Mutations in a nanobody designed against a toxin-antitoxin translational repressor

The target was a protein from Pseudomonadota, or possibly one domain of it, annotated as the cytotoxic translational repressor of a toxin-antitoxin stability system. The site comprised a strand near its N-terminus and the helical surface beside it. The binder was a 126-residue nanobody. All structures and effects on binding described here came from computational prediction, with no laboratory measurement behind them.

Target sequence: MTWTVILTGRAYKQLKKLPTTIQDLADAAIHDLEAAGPKPMGWDVRKTGDDEYRLRLTYRYRMRYRVVGGQLQIEVFYLGHRKDAYR

Starting nanobody sequence: QVQLVESGGGSVQAGGSLRLSCAASGNTDDIQMMGWFRQAPGKEREGVAALTVLFGTTYYADSVKGRFTVSLDNAKNTVYLQMNSLKPEDTALYYCAASLLLVTGAELEPEEYDYWGQGTQVTVSA

A model of the two together, with the target as the first chain:
């Protein structure tokens, strides 16, 4: 069973502002979330709260997401620098 | 509020080609997906081809793979559908659509699209 991954409008705007190499990593991470759910192998993922997760794209860049609708749906709500990820 | 304007429809004999264009205007910066859909008389609207705006990843219905190509001119916010090796069963009203939300696995699902053009007719005769 594959997971549905949704990017919020805000996360999409953040994604468009990232360097292209980071955009490519985000794309790869989204595909792996679709295939494996919120904790895909090969990524540094930490649970950060109520069905919320943080995935490390690089040392400096993070993707934050949450499981919505119970299961099988992931909403990416943050893409950006680690220092701004929890604002 | 996005406006979509299709062009390029017409009549062609089987085996021929057509190129459809769809120009997007308005608040286009928030568009995550663009796609082409079609509806033949007596049938439900179906997805034909779509792409992600940022990554250019393309999606095709099985019935058009190898014959149709979707592409995007980012500078003009214009999506194209190149239709080759046309068959009579490709006859339909073709719609351009745009979505403000990327939903993986639903790229060809009409209910996931927020904005629609008025459609352009494609007729393929034997």
């Amino acid at each position: 069973m594959t997971w549905t991954v949704i990017l919020t409008g805000r996360a999409y705007k953040q994604l468009k502002k990232l360097p292209t190499t980071i955009q490519d990593l985000a794309d790869a991470a989204i595909h792996d979330l679709e295939a494996a759910g919120p904790k895909p192998m090969g990524w540094d993922v930490r649970k950060t709260g109520d069905d919320e997760y943080r995935l490390r794209l690089t040392y400096r860049y993070r993707m934050r997401y949450r499981v919505v609708g119970g299961q099988l749906q992931i909403e990416v709500f943050y893409l950006g620098h680690r220092k701004d990820a929890y604002r | 509020q996005v406006q979509l304007v299709e062009s390029g429809g017409g009549s062609v004999q089987a085996g021929g080609s057509l190129r459809l264009s769809c120009a997007a205007s308005g608040n286009t910066d928030d568009i995550q997906m663009m796609g082409w859909f079609r509806q033949a008389p007596g049938k439900e609207r179906e997805g034909v081809a779509a792409l992600t705006v940022l990554f250019g990843t393309t999606y095709y219905a099985d019935s058009v793979k190898g014959r149709f190509t979707v592409s995007l001119d980012n500078a003009k916010n214009t999506v194209y559908l190149q239709m080759n090796s046309l068959k009579p069963e490709d006859t339909a009203l073709y719609y351009c659509a745009a979505s403000l939300l990327l939903v993986t696995g639903a790229e060809l699902e009409p209910e996931e699209y927020d904005y629609w053009g008025q459609g352009t007719q494609v007729t393929v005769s034997a």

Residues were numbered sequentially along each chain, without an antibody numbering scheme. In the starting model, the nanobody's CDR1 lay against the helix bearing target Tyr12, Lys13 and Lys16. CDR2 covered target Tyr12, Leu15, Lys16, Gln23 and Asp27, while CDR3 ran along target Val5 to Leu7 and reached Glu34. All mutations were in the nanobody. Each variant was made from, and compared with, the best design so far, termed the incumbent.

The first variant, T57H in CDR2, had a strongly positive predicted effect. Thr57 had made no lasting contact, whereas the histidine packed against target Asp27 and hydrogen-bonded to it. The longer side chain probably brought a donor within reach of the carboxylate. This variant became the incumbent.

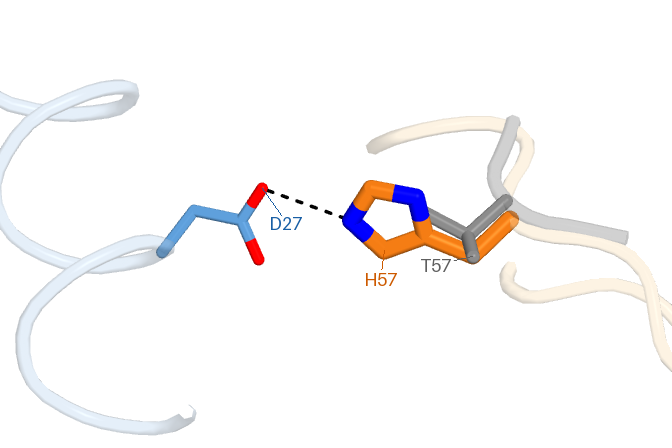
T57H beside target Asp27, with the old side chain in gray, the new one in orange and target residues in blue. Only one of the repeated predictions is pictured each time, with dashes for its possible hydrogen bonds; some don't hold up in repeat predictions, and the text doesn't count them.

For L102Q in CDR3, the predicted effect was negative. Leu102 had rested on target Leu7 and shared a backbone hydrogen bond with it; glutamine only grazed the area. CDR1 also lost its hydrogen bonds to target Leu7, Tyr12 and Lys16, suggesting that the leucine helped seat more than its own loop.

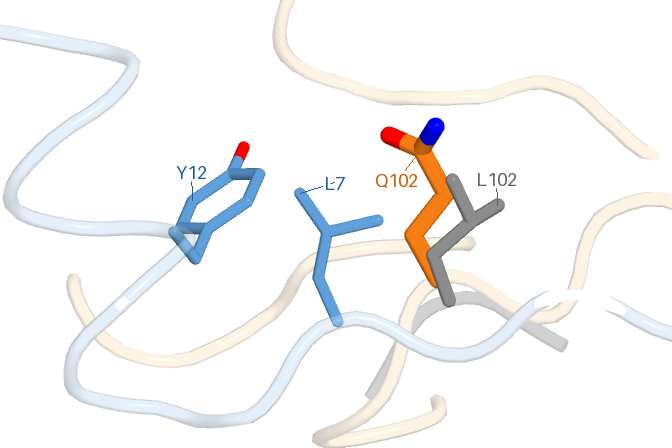
L102Q with target Leu7 and Tyr12.

Combining V53G and F55M in CDR2 gave a strongly negative predicted effect. Val53 had only brushed target Tyr12, but Phe55 had covered target Leu15, Gln23 and Asp27. The variant could not be placed reliably on the target. Either a more flexible loop or the missing ring might have been responsible.

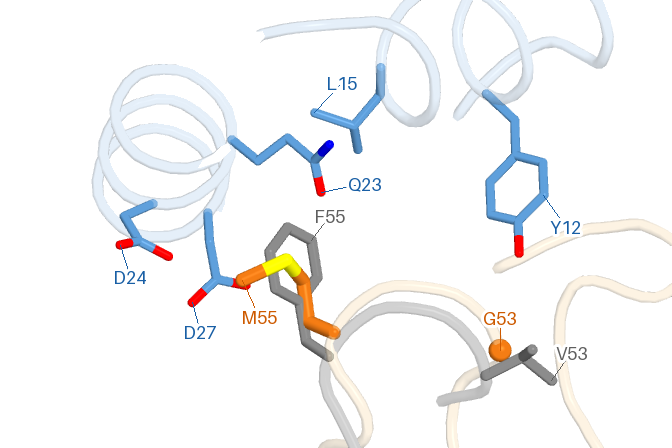
V53G and F55M with target Tyr12, Leu15, Gln23, Asp24 and Asp27.

The predicted effect of L54V in CDR2 was negative. Valine still packed on target Tyr12, Leu15 and Lys16, but nanobody Phe55 shifted from target Gln23 toward Ile30, and the salt bridge from nanobody Asp30 to target Lys13 disappeared. The shorter side chain may have changed how the loops sat against the helices.

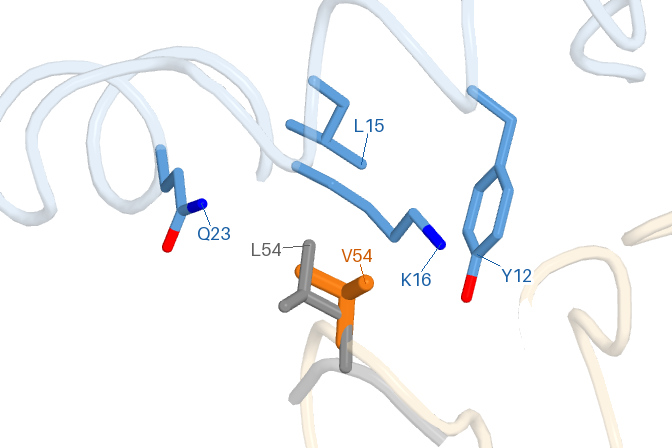
L54V with target Tyr12, Leu15, Lys16 and Gln23.

Q32E in CDR1 produced a large negative predicted effect. Gln32 had packed on target Tyr12 and hydrogen-bonded to the backbone of target Leu7, and with glutamate no dependable binding pose emerged. Glutamate has nearly the same shape, but it is charged and lacks the amide donor, which would plausibly leave a backbone carbonyl without its partner.

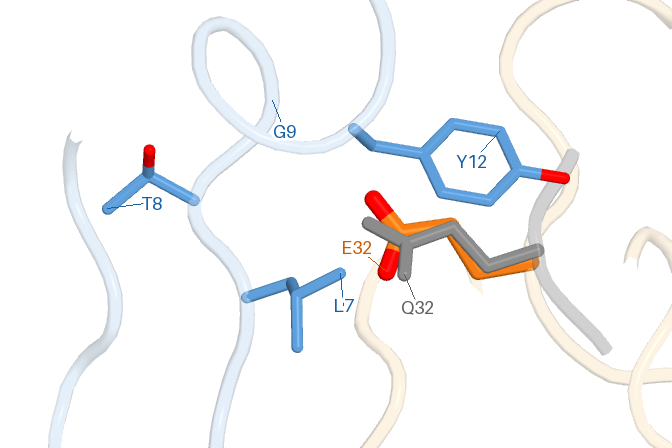
Q32E with target Leu7, Thr8, Gly9 and Tyr12.

With L101Y in CDR3, the predicted effect was strongly negative. Leucine had lightly touched target Ile6, Leu7 and Thr8, and tyrosine lightly touched Ile6 and Leu7. So small a difference in contacts did not explain the result.

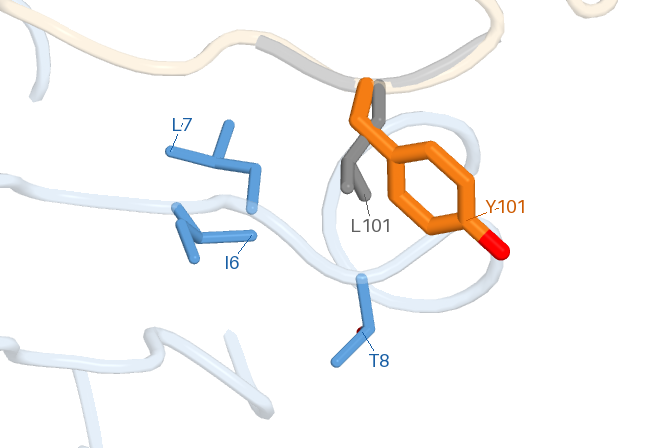
L101Y with target Ile6, Leu7 and Thr8.

The CDR3 mutation T104W had a strongly negative predicted effect. Thr104 had bonded to the backbone of target Val5 through both its main chain and its hydroxyl, while packing on Val5 and Glu34. The tryptophan variant yielded no trustworthy complex. Its indole was probably a poor substitute for a small hydroxyl held close to the strand.

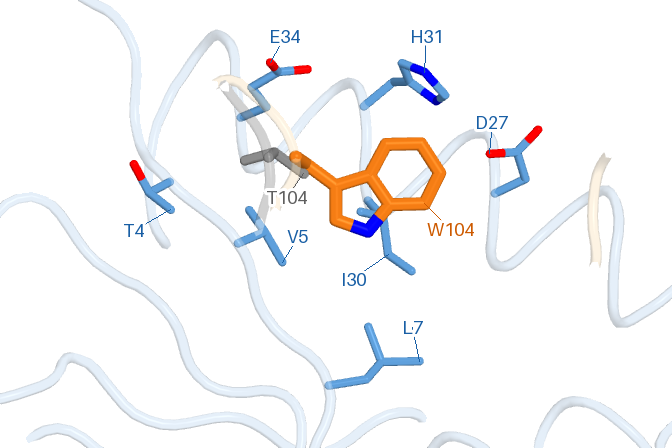
T104W with target Thr4, Val5, Leu7, Asp27, Ile30, His31 and Glu34.

For A106K, also in CDR3, the predicted effect was positive. Alanine had made no persistent contact, and lysine only skimmed target Thr4, although nanobody Gln32 gained packing on target Leu7. No salt bridge appeared, so any benefit may have been indirect. The new incumbent carried T57H and A106K.

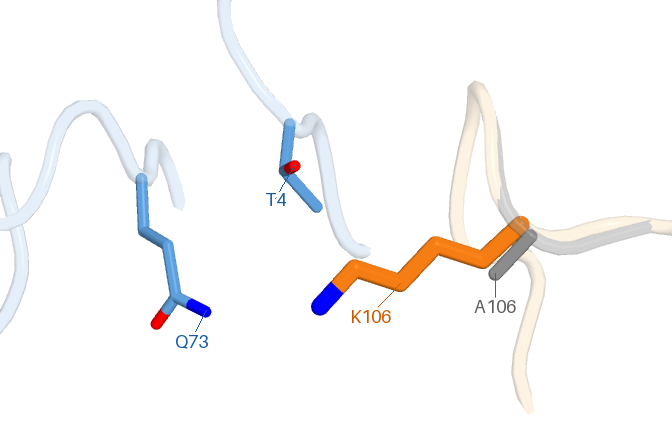
A106K with target Thr4 and Gln73.

Together, D30L in CDR1 and G105A in CDR3 had a negative predicted effect. At nanobody position 30, the salt bridge to target Lys13 gave way to simple packing. Ala105, like the glycine before it, made only glancing contact, but nanobody Glu107 now lay near target Glu34, and nanobody Gln32 no longer packed on target Leu7. Both the lost attraction and the new repulsion could have contributed.

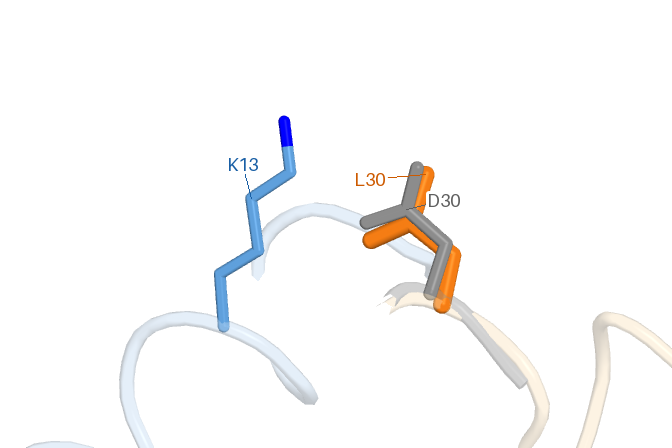
D30L with target Lys13.

T104F was strongly negative in its predicted effect. Phenylalanine kept the main-chain bond to target Val5 and packed on target Val5, Leu7, Ile30 and His31, but had no hydroxyl to offer the strand. In CDR1, Asp30 lost its salt bridge and Gln32 its hold on target Leu7, while nanobody Glu107 approached the like-charged target Glu34. As with tryptophan, a large ring seemed to disturb the fit, despite the added hydrophobic contact.

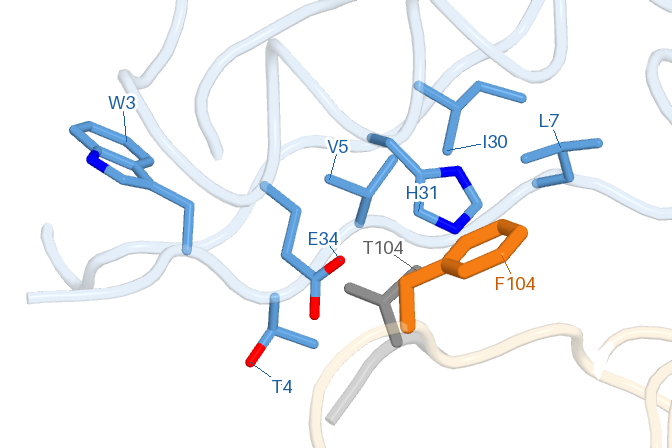
T104F with target Trp3, Thr4, Val5, Leu7, Ile30, His31 and Glu34.

A variant carrying F55L and L102P showed a large negative predicted effect. It replaced both the ring lying on target Leu15, Gln23 and Asp27 and the residue paired with target Leu7, and its position on the target was left uncertain. Proline cannot donate a backbone hydrogen bond and suits strand pairing poorly, but this variant could not apportion the loss between the mutations.

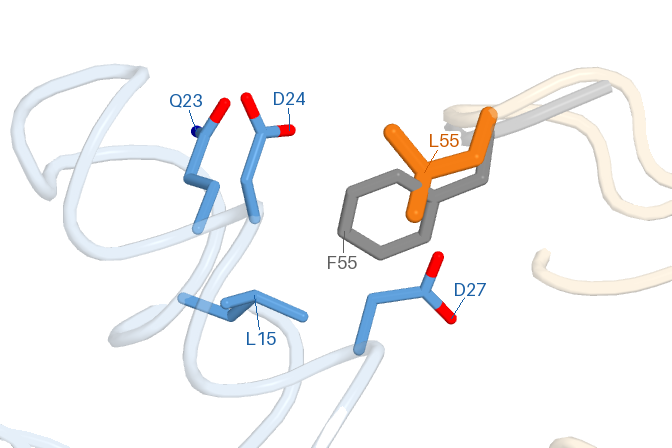
F55L with target Leu15, Gln23, Asp24 and Asp27, shown with the variant laid onto the earlier design's pose.

The predicted effect of D30E in CDR1 with V103W in CDR3 was negative. Glutamate preserved the charge but not the salt bridge to target Lys13, hinting that side-chain length mattered. Tryptophan kept valine's packing on target Ile6 and added Thr4, while nanobody Thr104 and Gln32 stopped packing on target Val5 and Leu7, respectively. Neither mutation was tested alone.

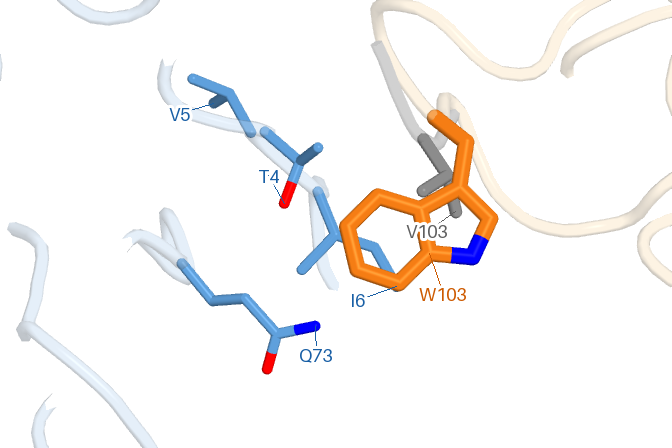
V103W with target Thr4, Val5, Ile6 and Gln73.

When D29E in CDR1 was paired with V53A in CDR2, the predicted effect was negative. Position 29 kept its backbone hydrogen bond to target Lys16, and position 53 remained in faint contact with target Tyr12. Elsewhere in the nanobody, Leu101 gained packing on target Ile6 and Gln32 lost it on target Leu7. These changes offered no clear explanation.

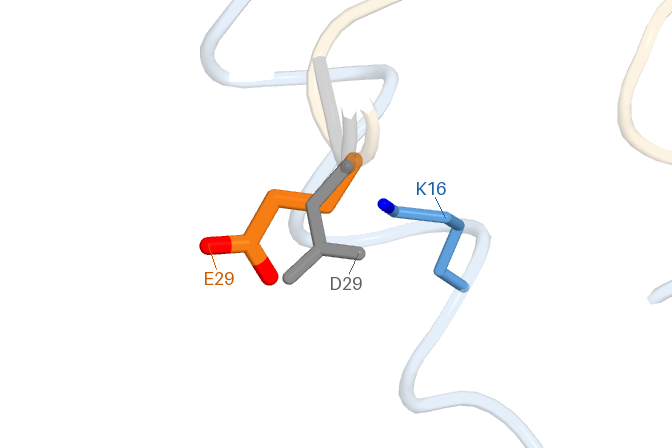
D29E with target Lys16.

On its own, F55L had a strongly negative predicted effect. Leucine retained contact with target Asp27 but not Leu15 or Gln23, and nanobody Leu102 lost both its packing and its backbone bond with target Leu7. This mutation was thus sufficient for a large loss without L102P. The broad ring probably spanned a surface that an aliphatic side chain could not.

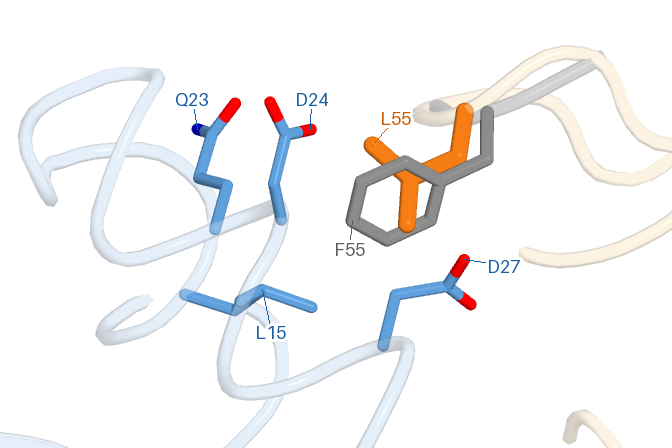
F55L with target Leu15, Gln23, Asp24 and Asp27.

For Q32Y, the predicted effect was strongly negative. Tyrosine still packed on target Tyr12 but gave up both the hydrogen bond and the packing with target Leu7. Taken with Q32E, this suggested that the position needed a suitably placed amide, which neither a carboxylate nor a phenol could replace.

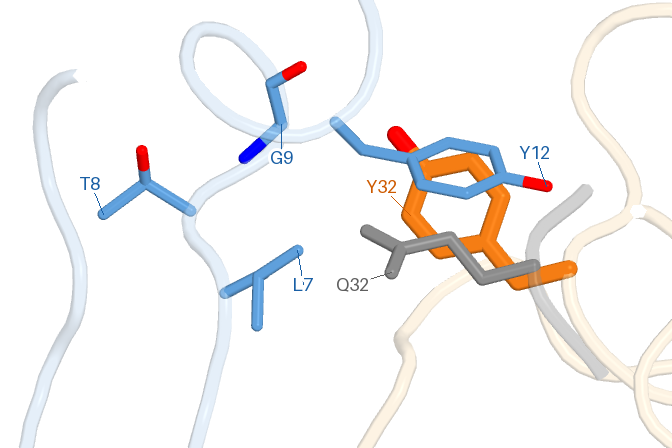
Q32Y with target Leu7, Thr8, Gly9 and Tyr12.

L102I gave a large negative predicted effect. Isoleucine made only marginal contact with target Val5, Ile6 and Leu7, losing leucine's packing and backbone bond with Leu7. A new hydrogen bond from nanobody Thr104 to the backbone of target Trp3 did not compensate. Since both a polar replacement and an equally hydrophobic isomer fared poorly, leucine's particular shape appeared to matter.

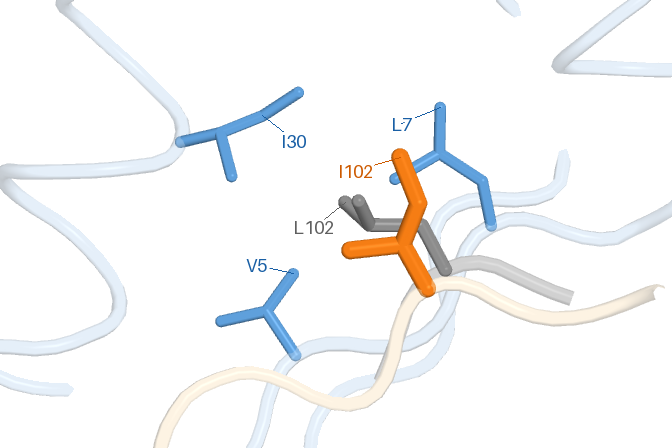
L102I with target Val5, Leu7 and Ile30.

The CDR3 pair V103T and K106A had a strongly negative predicted effect. Threonine, similar to valine in shape but more polar, no longer packed on target Ile6, and the return to Ala106 removed the slight contact with target Thr4. Nanobody Gln32 and Leu102 both lost packing on target Leu7. Undoing the earlier gain at position 106 probably contributed, so the cost of threonine alone remained unknown.

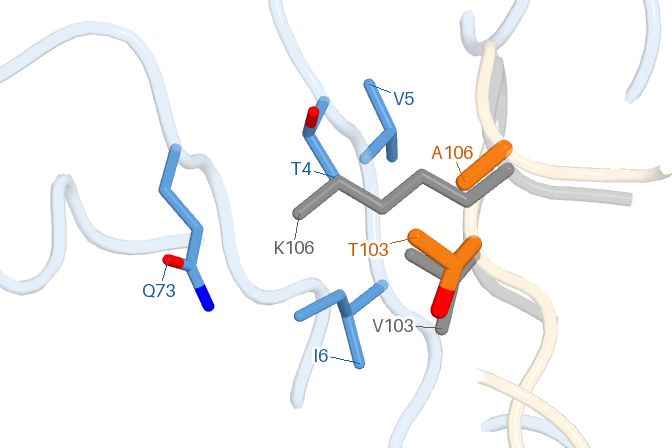
V103T and K106A with target Thr4, Val5, Ile6 and Gln73.

For S99A with E112V, both in CDR3, the predicted effect was strongly positive. Neither position made sustained contact with the target before or after mutation. However, nanobody Leu101 gained packing on target Ile6, and nanobody Phe55 moved from target Gln23 to Ile30. Each of these shifts had also occurred in a variant with a negative predicted effect, so they did not account for the gain. The mutations may have altered the loop's conformation, and neither could be credited separately. This variant became the incumbent.

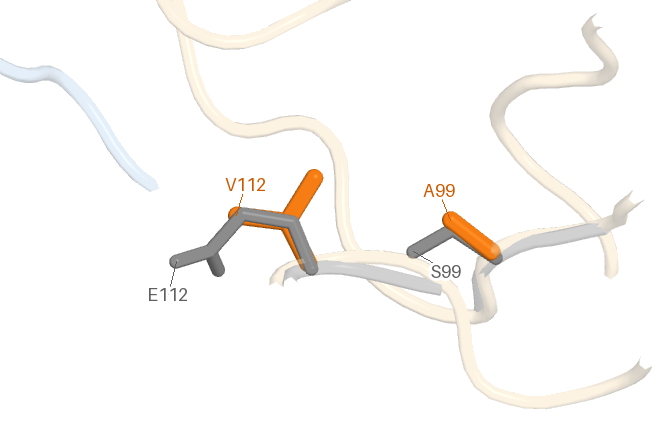
S99A and E112V, with no target residue near enough to be drawn.

The best design overall carried T57H, S99A, A106K and E112V. Their combined predicted effect relative to the starting nanobody was strongly positive, and the interface was modelled with confidence.

Final nanobody sequence: QVQLVESGGGSVQAGGSLRLSCAASGNTDDIQMMGWFRQAPGKEREGVAALTVLFGHTYYADSVKGRFTVSLDNAKNTVYLQMNSLKPEDTALYYCAAALLLVTGKELEPEVYDYWGQGTQVTVSA

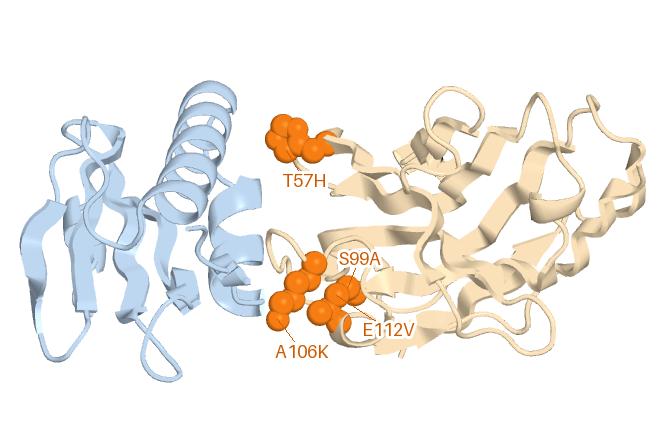
The whole final complex, with the target in pale blue, the nanobody in pale orange and the side chains that differ from the start as orange spheres.

Overall, the predictions favored a binder that paired closely with the target's N-terminal strand. In CDR3, this meant leucine at 102 against target Leu7, threonine at 104 bonding to the backbone of target Val5, and leucine at 101 and probably valine at 103 on target Ile6. From CDR1, the amide of Gln32 secured the same strand at target Leu7. On the helices, they favored nanobody Leu54 against target Tyr12, Leu15 and Lys16, the aromatic Phe55 across target Leu15, Asp27 and Ile30, and His57 hydrogen-bonding to target Asp27. Nanobody Asp30 opposite target Lys13 also appeared useful, although it was only changed alongside other mutations. At or beyond the edge of the interface, Lys106 and the combination of Ala99 and Val112 were preferred in CDR3.

The predictions disfavored aromatic bulk at nanobody positions 32, 101 and 104, a negative charge at 32, and loss of the ring at 55. They also argued against assuming that a conservative mutation was safe, since valine for Leu54 and isoleucine for Leu102 each weakened predicted binding.